The target is an HTH marR-type domain-containing protein from Actinomycetota.

Target sequence: MPESGSSVPASVQVWRALQRVYVDLRPELDAQLRRGYGMPASWYDMLVELAGTPRLRMSDLGATMVLSRTRVSRLVTELEARGLVTRETNPADGRSAYVAITVAGRQRLHEATPRHHAVVDQHFAGLGADELGALATALHKVLAEDNP

Starting minibinder: MRRRRRLKLFAVTEVFKYGDTPPVEFVLYFRKSSEDEILEIAEEIKKNMGNAEYYIKKIEEFR

Backbone model:
Amino acid sequence: MPESGSSVPASVQVWRALQRVYVDLRPELDAQLRRGYGMPASWYDMLVELAGTPRLRMSDLGATMVLSRTRVSRLVTELEARGLVTRETNPADGRSAYVAITVAGRQRLHEATPRHHAVVDQHFAGLGADELGALATALHKVLAEDNP
Amino acid sequence: MRRRRRLKLFAVTEVFKYGDTPPVEFVLYFRKSSEDEILEIAEEIKKNMGNAEYYIKKIEEFR
């Protein structure tokens, strides 16, 4: 039986490379944020989402962060215990709660962000400014597609 | 047929300053139908900042 060979499309190769970049970078972010600020990367990620939207439903956080309901609830509980977020019942939907970042949570995010930026910048240090610009432009084109 | 608006991608640079600490900038991505929605979010953030400063430095829209 004849078998035609095929090569992996460039789009798929890009996707696999992006996944690998994420897998390599995230443990480094987690280590550096824990070491410098006692902050798991997962806390940083949730605080970033909440900083951009004053309040979000738990389900919205799960969808945005690609996390299960159980994991979102655990993270919210951890952050709430530290005074970094609050939960409030949604009067219009009595079964759901909104999550909102507190002033203290924004301050903790502010304190950790320079280190977060430095870790990311170092990870990409092998790229020149033109390469970074081209990469950002290409990814922005992909992100700008309005048909999810 | 009019129930859905096209969403646009925005990159928004926000600046936060707490007391005497240096200001910190964030770049956040939003999928919204217009810049006005981002400005409304910013007004809500300003209301809850206490003694901290907050402002939008830049809004960049992508097609």
């Amino acid at each position: 039986m004849p078998e035609s060979g095929s090569s992996v499309p460039a789009s798929v190769q890009v996707w696999r490379a992006l996944q690998r970049v994420y897998v390599d970078l995230r443990p480094e972010l987690d280590a550096q944020l824990r070491r410098g600020y006692g902050m798991p990367a997962s806390w940083y990620d949730m605080l970033v989402e909440l900083a951009g939207t004053p309040r979000l439903r738990m389900s919205d956080l799960g969808a945005t962060m690609v996390l299960s309901r159980t994991r979102v609830s655990r993270l919210v509980t951890e952050l709430e215990a530290r005074g970094l977020v609050t939960r409030e019942t949604n009067p219009a939907d009595g079964r759901s709660a909104y999550v909102a970042i507190t002033v203290a949570g924004r301050q903790r995010l502010h304190e950790a962000t320079p280190r977060h930026h430095a870790v990311v910048d170092q990870h990409f240090a092998g790229l020149g400014a033109d390469e970074l610009g081209a990469l950002a432009t290409a990814l922005h084109k992909v992100l700008a597609e309005d048909n999810p | 047929m009019r129930r859905r608006r096209r969403l646009k991608l925005f990159a928004v640079t926000e600046v936060f300053k707490y007391g005497d600490t240096p200001p910190v900038e964030f770049v956040l991505y939003f999928r919204k139908s217009s810049e006005d929605e981002i400005l409304e979010i910013a007004e809500e953030i300003k209301k809850n900042m206490g003694n901290a400063e907050y402002y939008i430095k830049k809004i960049e829209e992508f097609r």

Every structure and binding effect described here was predicted by computation, not measured.

Trial 1 made the changes Asn48Trp/Phe62Ile in the binder. Asn48, in its helix, grazed the target's Val103, and Phe62, in its third strand, rested on the target's His140. The pair was predicted to impair binding. Trp48 reached the target's Pro54, Arg55, Glu88 and Ala100, and Ile62 kept His140, but contacts with the target's Asp146 and Ala144 disappeared. The bulky indole may have shifted the binder.

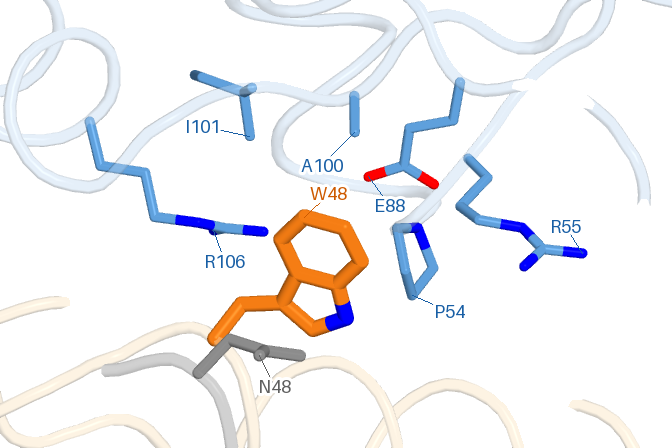
Asn48Trp near the target's Pro54, Arg55, Glu88 and Ala100, with the old side chain gray, the new one orange and target residues blue. These views use one predicted model apiece and draw its polar contacts as dashes; the text follows the consensus of the predictions, so the two can differ.

Trial 2 returned to the starting design with Met49Asn/Phe62Ala. The helix residue Met49 lay against the target's Arg106, and Phe62 against its His140. Predicted binding was about the same, and the start remained the current lead. Asn49 only brushed the target's Val103, while Ala62 still met His140, suggesting that position 62 did not need a ring.

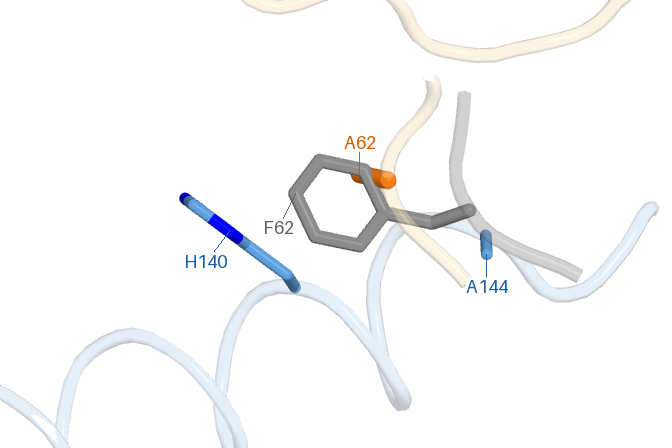
Phe62Ala beside the target's His140 and Ala144.

Trial 3, Phe26Met/Arg31Val, altered the second strand, where Phe26 sat against the target's Leu109 and Thr113, and Arg31 hydrogen-bonded to the backbone of its Leu143. The variant underperformed badly in silico and could not be placed reliably on the target. Losing the rigid ring, the hydrogen-bonding side chain or both could have been responsible.

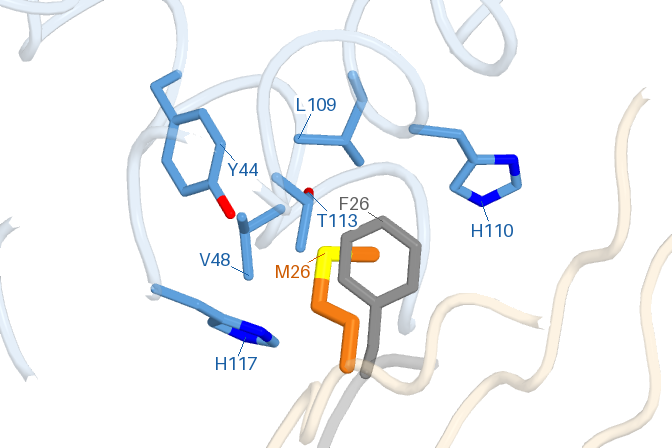
Phe26Met among the target's Val48, Leu109, Thr113 and His117.

In trial 4, Glu25Gly/Arg31Ser replaced a strand glutamate that skimmed the target's Thr113 and His117, along with the arginine bonded to its Leu143. Binding was predicted to be severely impaired, with no dependable pose. Glycine tends to destabilize strands, and serine was probably too short to replace arginine.

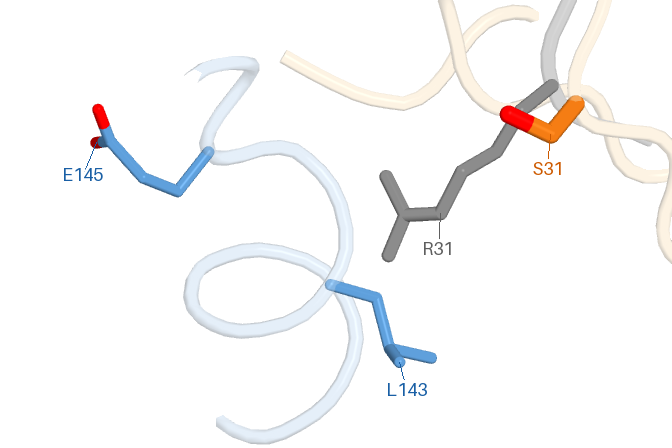
Arg31Ser near the target's Leu143 and Glu145, with the variant laid onto the earlier design's pose.

Trial 5 tested Glu14Trp/Arg31Asp. Glu14, in the first strand, lightly touched the target's Ala51, while Arg31 held the backbone of its Leu143. This design fell far below the current lead in silico, and its placement was uncertain. An aspartate side chain cannot donate a hydrogen bond to a backbone carbonyl. Three different Arg31 replacements had now accompanied large losses, which implicated that residue, although it was never changed alone.

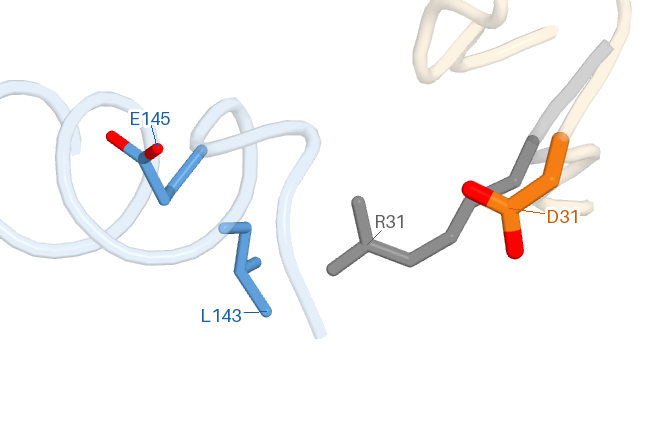
Arg31Asp near the target's Leu143 and Glu145, overlaid on the earlier design's pose.

Trial 6 combined Tyr18Lys/Pro22Leu/Ile45Phe. In a binder loop, Tyr18 covered the target's Arg106, Gln107 and His110, and Pro22 made a backbone hydrogen bond with that histidine. Ile45, in the helix, also met Arg106. A large impairment of binding was predicted, and no convincing complex emerged. Removing both the ring and the stiffening proline may have unsettled the loop, though the larger Phe45 could also have interfered.

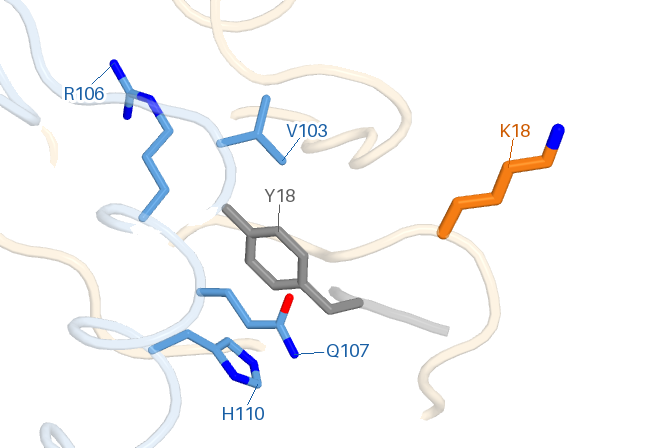
Tyr18Lys near the target's Arg106, Gln107 and His110, overlaid on the earlier design's pose.

Trial 7 introduced Leu28Asn/Asn48Gln. Leu28, in the second strand, had faint contact with the target's Val48, Ala51 and Gly52, as Asn48 did with its Val103. The variant outperformed the starting design in silico and became the current lead. Asn28 stayed peripheral, but Gln48 settled against the target's Pro54, and the binder's Ile45 reached the neighboring Gly52. Glutamine's extra methylene plausibly helped it reach this target loop, though Asn28 may have contributed. The salt bridge from the binder's Arg6 to the target's Asp146 was lost and seemed dispensable.

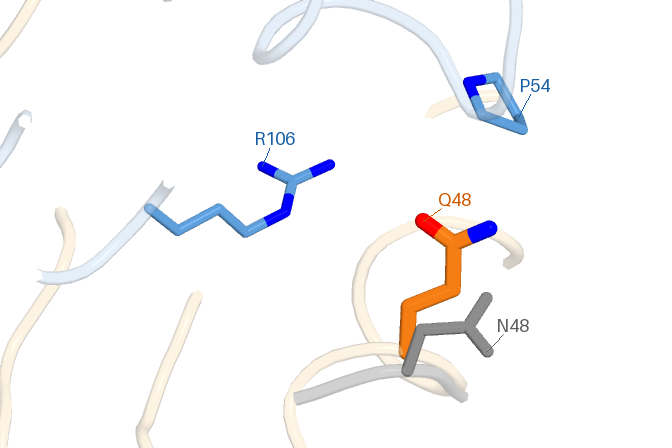
Asn48Gln beside the target's Pro54 and Arg106.

Trial 8 applied Tyr18Lys/Phe26Trp to the ring spanning the target's Arg106, Gln107 and His110 and the ring on its Leu109 and Thr113. Together the changes were predicted to impair binding. Lys18 hydrogen-bonded to Gln107 but left its other partners, and Trp26 merely grazed the target's Thr113 and His117. A new polar bond apparently did not repay the lost packing.

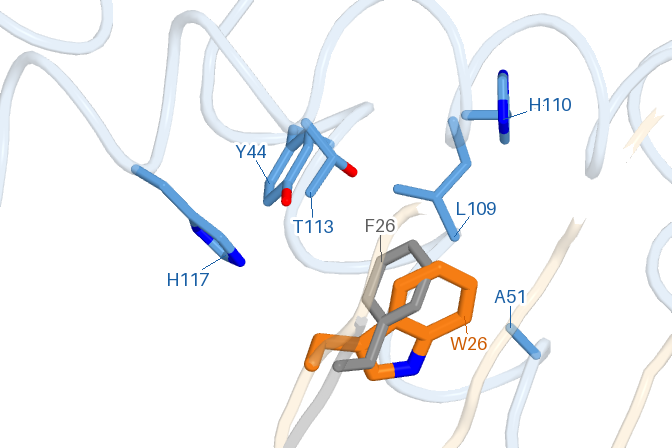
Phe26Trp near the target's Leu109, Thr113 and His117.

Trial 9, Phe26Tyr/Phe30Leu, changed two rings of the second strand, the first on the target's Leu109 and Thr113 and the second on its Gly52. The variant roughly matched the current lead in silico and was not kept. Tyr26 preserved the packing and added hydrogen bonds to the target's Thr113 and His110 backbone, whereas Leu30 made no lasting contact. A gain and a loss may have cancelled.

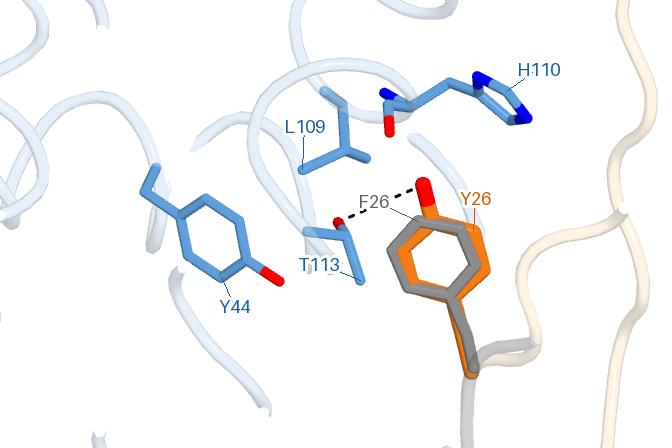
Phe26Tyr beside the target's Leu109, His110 and Thr113.

Trial 10 brought together Ala11Val/Phe16Met/Tyr18Phe. In the first strand, Ala11 had no consistent partner and Phe16 made a backbone hydrogen bond with the target's His110. Tyr18 lay across the target's Arg106, Gln107 and His110. The changes were predicted to improve binding, and all three entered the current lead. Val11 reached the target's His140, Met16 fitted against Arg106 and His110, and Phe18 kept the tyrosine's partners without its hydroxyl. Added nonpolar packing was the likely benefit, but no single change could be credited.

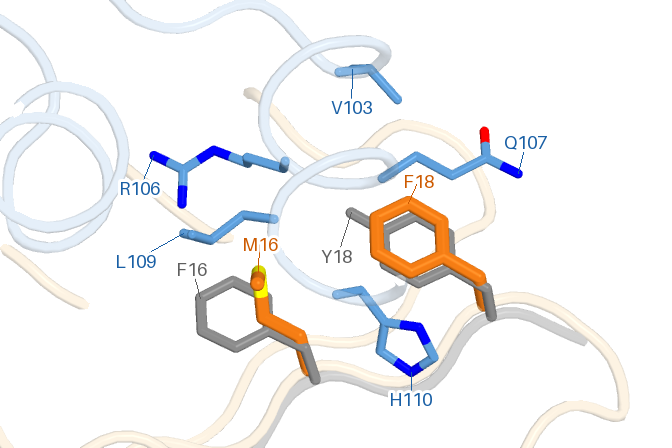
Tyr18Phe and Phe16Met against the target's Arg106, Gln107 and His110.

In trial 11, Met16Phe/Phe18Lys replaced two residues touching the target's Arg106 and His110, with Phe18 also on its Gln107. The result underperformed in silico. Phe16 retained the methionine's partners, but Lys18 held only Gln107, and the binder's Gln48 lost a hydrogen bond to Arg106. Lysine was the likelier cause, since it lacked a flat face and brought positive charge near an arginine.

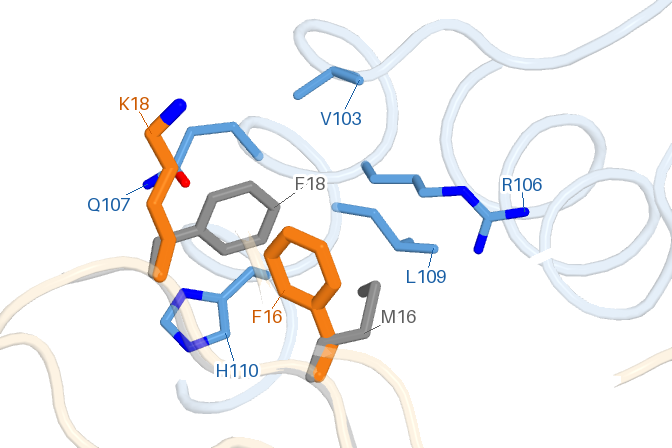
Met16Phe and Phe18Lys near the target's Arg106, Gln107 and His110.

Trial 12 made the changes Leu7Ala/Met49Asp/Arg63Glu. The loop residue Leu7 had no regular partner, Met49 leaned on the target's Arg106, and the terminal Arg63 brushed its Ala144. Predicted binding was impaired. Ala7 and Glu63 added no contacts, while Asp49 only skimmed the target's Val103 and Arg106 and formed no salt bridge. The binder's Gln48 lost its bond to Arg106, so disruption around that arginine may have mattered.

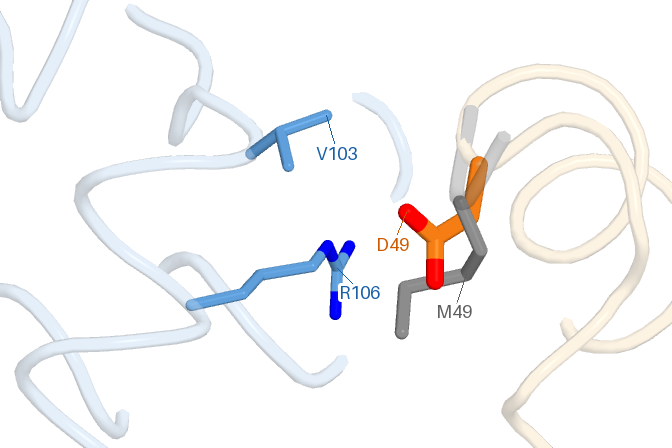
Met49Asp near the target's Val103 and Arg106.

Trial 13 tested Leu7Lys/Glu14His, at a leucine with no stable contact and a glutamate just touching the target's Gly52. This variant outperformed the current lead in silico and replaced it. Lys7 made a backbone hydrogen bond with the target's Asn147, and His14 lay against Gly52, where the absence of a side chain leaves room for a ring. The binder's Thr21 gained a hydrogen bond to the target's His110, and its Phe26 moved from the target's Leu109 and Thr113 to Val48 and Ala51. The gain may have come from this broader adjustment.

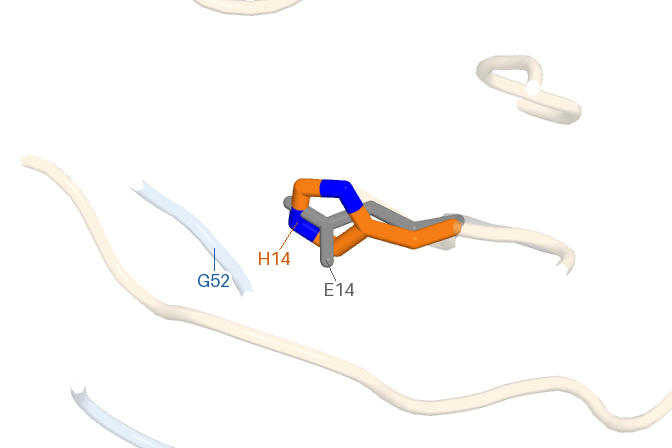
Glu14His beside the target's Gly52.

Trial 14 combined Glu25Met/Arg31Glu/Gln48Arg. Glu25 skirted the target's Thr113 and His117, and Arg31 bonded to the backbone of its Leu143. Gln48 rested on the target's Pro54 and hydrogen-bonded to both that residue's backbone and Arg106. The design underperformed by a wide margin in silico, without a trustworthy pose. Removing Arg31 was again suspect, and Arg48 may also have been repelled by the target's Arg55 and Arg106.

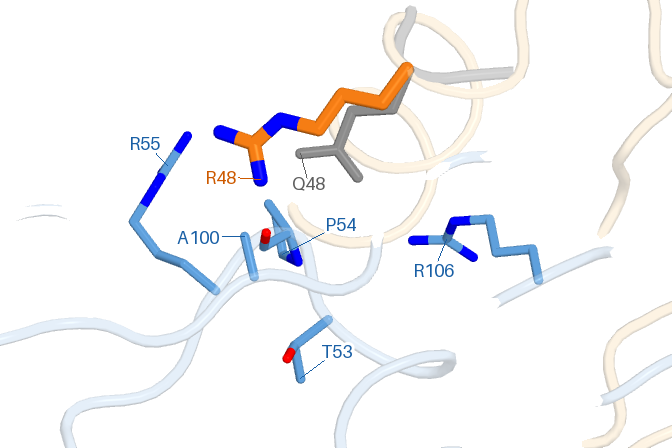
Gln48Arg near the target's Pro54, Arg55 and Arg106, overlaid on the earlier design's pose.

Trial 15, Phe18Gln/Phe26Ile, exchanged the ring on the target's Arg106, Gln107 and His110 and the ring on its Val48 and Ala51. The prediction was for impaired binding. Gln18 lost Arg106, as did the binder's Met16, and Ile26 met the target's Leu109 instead. These smaller side chains probably covered the target's helices less well.

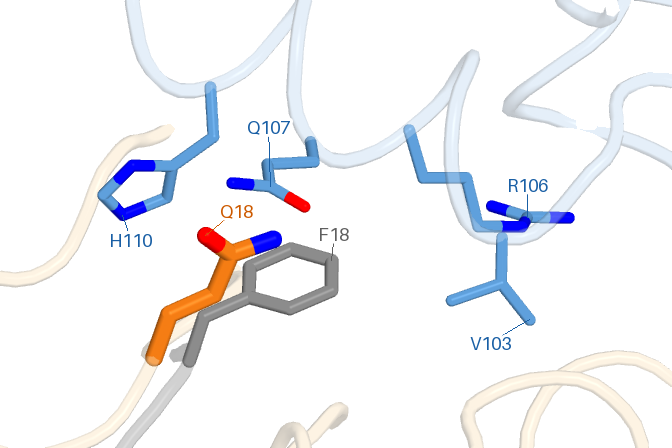
Phe18Gln near the target's Arg106, Gln107 and His110.

In trial 16, Lys7Met/Glu25Asp altered the residue bonded to the target's Asn147 and the glutamate grazing its Thr113 and His117. Predicted binding hardly changed, and the current lead stayed. Asp25 remained peripheral. Met7 lost the Asn147 bond and the binder's His14 left the target's Gly52, suggesting that neither contact was essential.

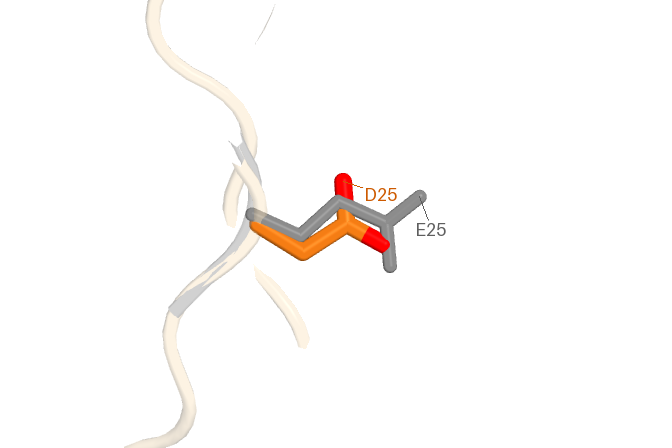
Glu25Asp, with no target residue close enough to be drawn.

Trial 17 introduced Phe18Asn/Met49Gln. Both original residues touched the target's Arg106, and Phe18 also covered its Gln107 and His110. In silico, the pair underperformed. Gln49 kept Arg106, but Asn18 retained only His110, and the binder's Met16 and Thr21 lost contacts on the same target helix. The ring at position 18 seemed to support its neighbors as well.

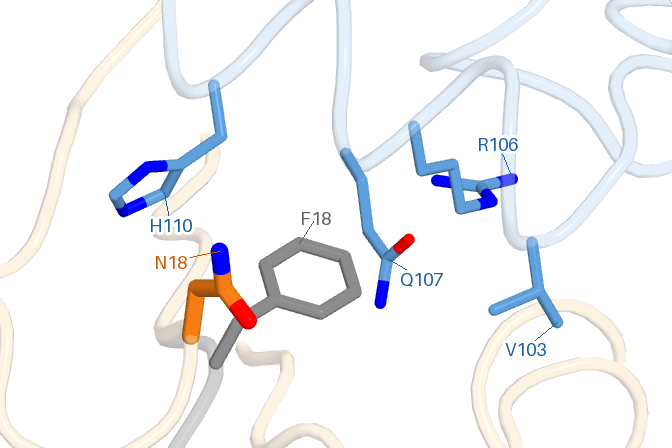
Phe18Asn near the target's Arg106, Gln107 and His110.

Trial 18 tested Lys7Tyr/Phe26Leu/Ile45Leu. Lys7 bonded to the target's Asn147, Phe26 sat on its Val48 and Ala51, and Ile45 on its Gly52 and Thr53. These changes were predicted to impair binding. Tyr7 found no steady partner, Leu26 shifted to the target's Leu109 and Thr113, and Leu45 added the target's Pro54 while the binder's Ile41 lost it. The missing ring at position 26 was one possible cause.

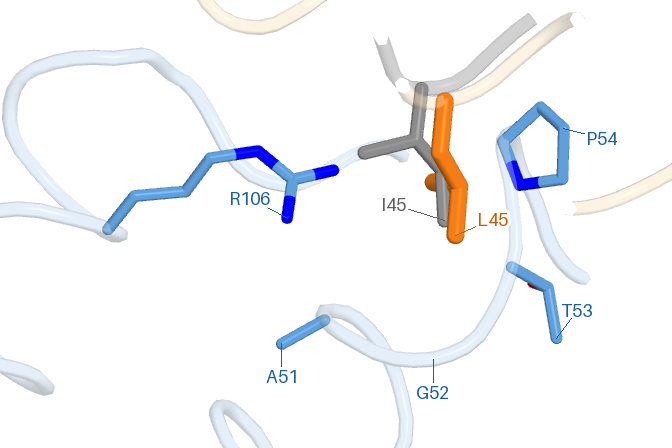
Ile45Leu beside the target's Gly52, Thr53 and Pro54.

Trial 19 made the changes Glu25Gln/Met49Leu, at residues that brushed the target's Thr113 and His117 and lay on its Arg106, respectively. The variant underperformed the current lead in silico. Both replacements kept their partners, so the local contacts did not explain the result. Farther away, the binder's Thr21 and Met16 lost the target's His110 and Leu109, respectively.

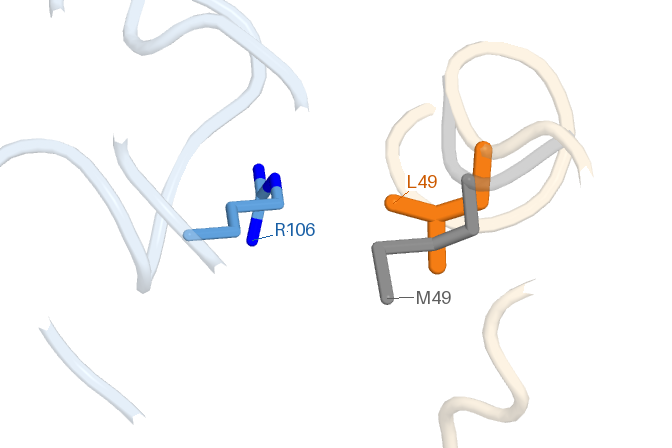
Met49Leu beside the target's Arg106.

The best design overall came from trial 13 and carried Leu7Lys/Ala11Val/Glu14His/Phe16Met/Tyr18Phe/Leu28Asn/Asn48Gln. It far outperformed the start in silico, with a confidently predicted interface.

Final sequence: MRRRRRKKLFVVTHVMKFGDTPPVEFVNYFRKSSEDEILEIAEEIKKQMGNAEYYIKKIEEFR

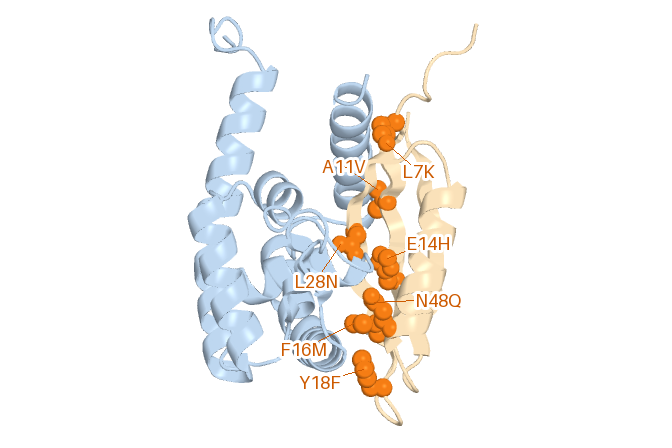
The final complex, with the target pale blue, the binder pale orange and side chains that differ from the start as orange spheres.

The predictions favored a binder covering three patches. On the target helix bearing Arg106, Gln107 and His110, they favored an aromatic ring at binder position 18, supported by Met16 and Met49, with Thr21 and Pro22 hydrogen-bonding to His110 and Val24 packed alongside. Around the target's Val48 to Pro54, they favored phenylalanine or possibly tyrosine at binder position 26, nonpolar support from Phe30, Ile41 and Ile45, and amides at 28 and 48. In the final model, Asn28 bonded to the target's Val48 backbone, and Gln48 bridged its Pro54 and Arg106. Near the target's His140 and Leu143, they favored keeping the binder's Arg31, with Leu9, Val11 and Tyr29 supplying packing.

Since changes always came in groups, each preference remained an inference. The predictions argued against replacing the binder's Arg31, against lysine or an amide at 18, against tryptophan or an aliphatic residue at 26, and against tryptophan or arginine at 48.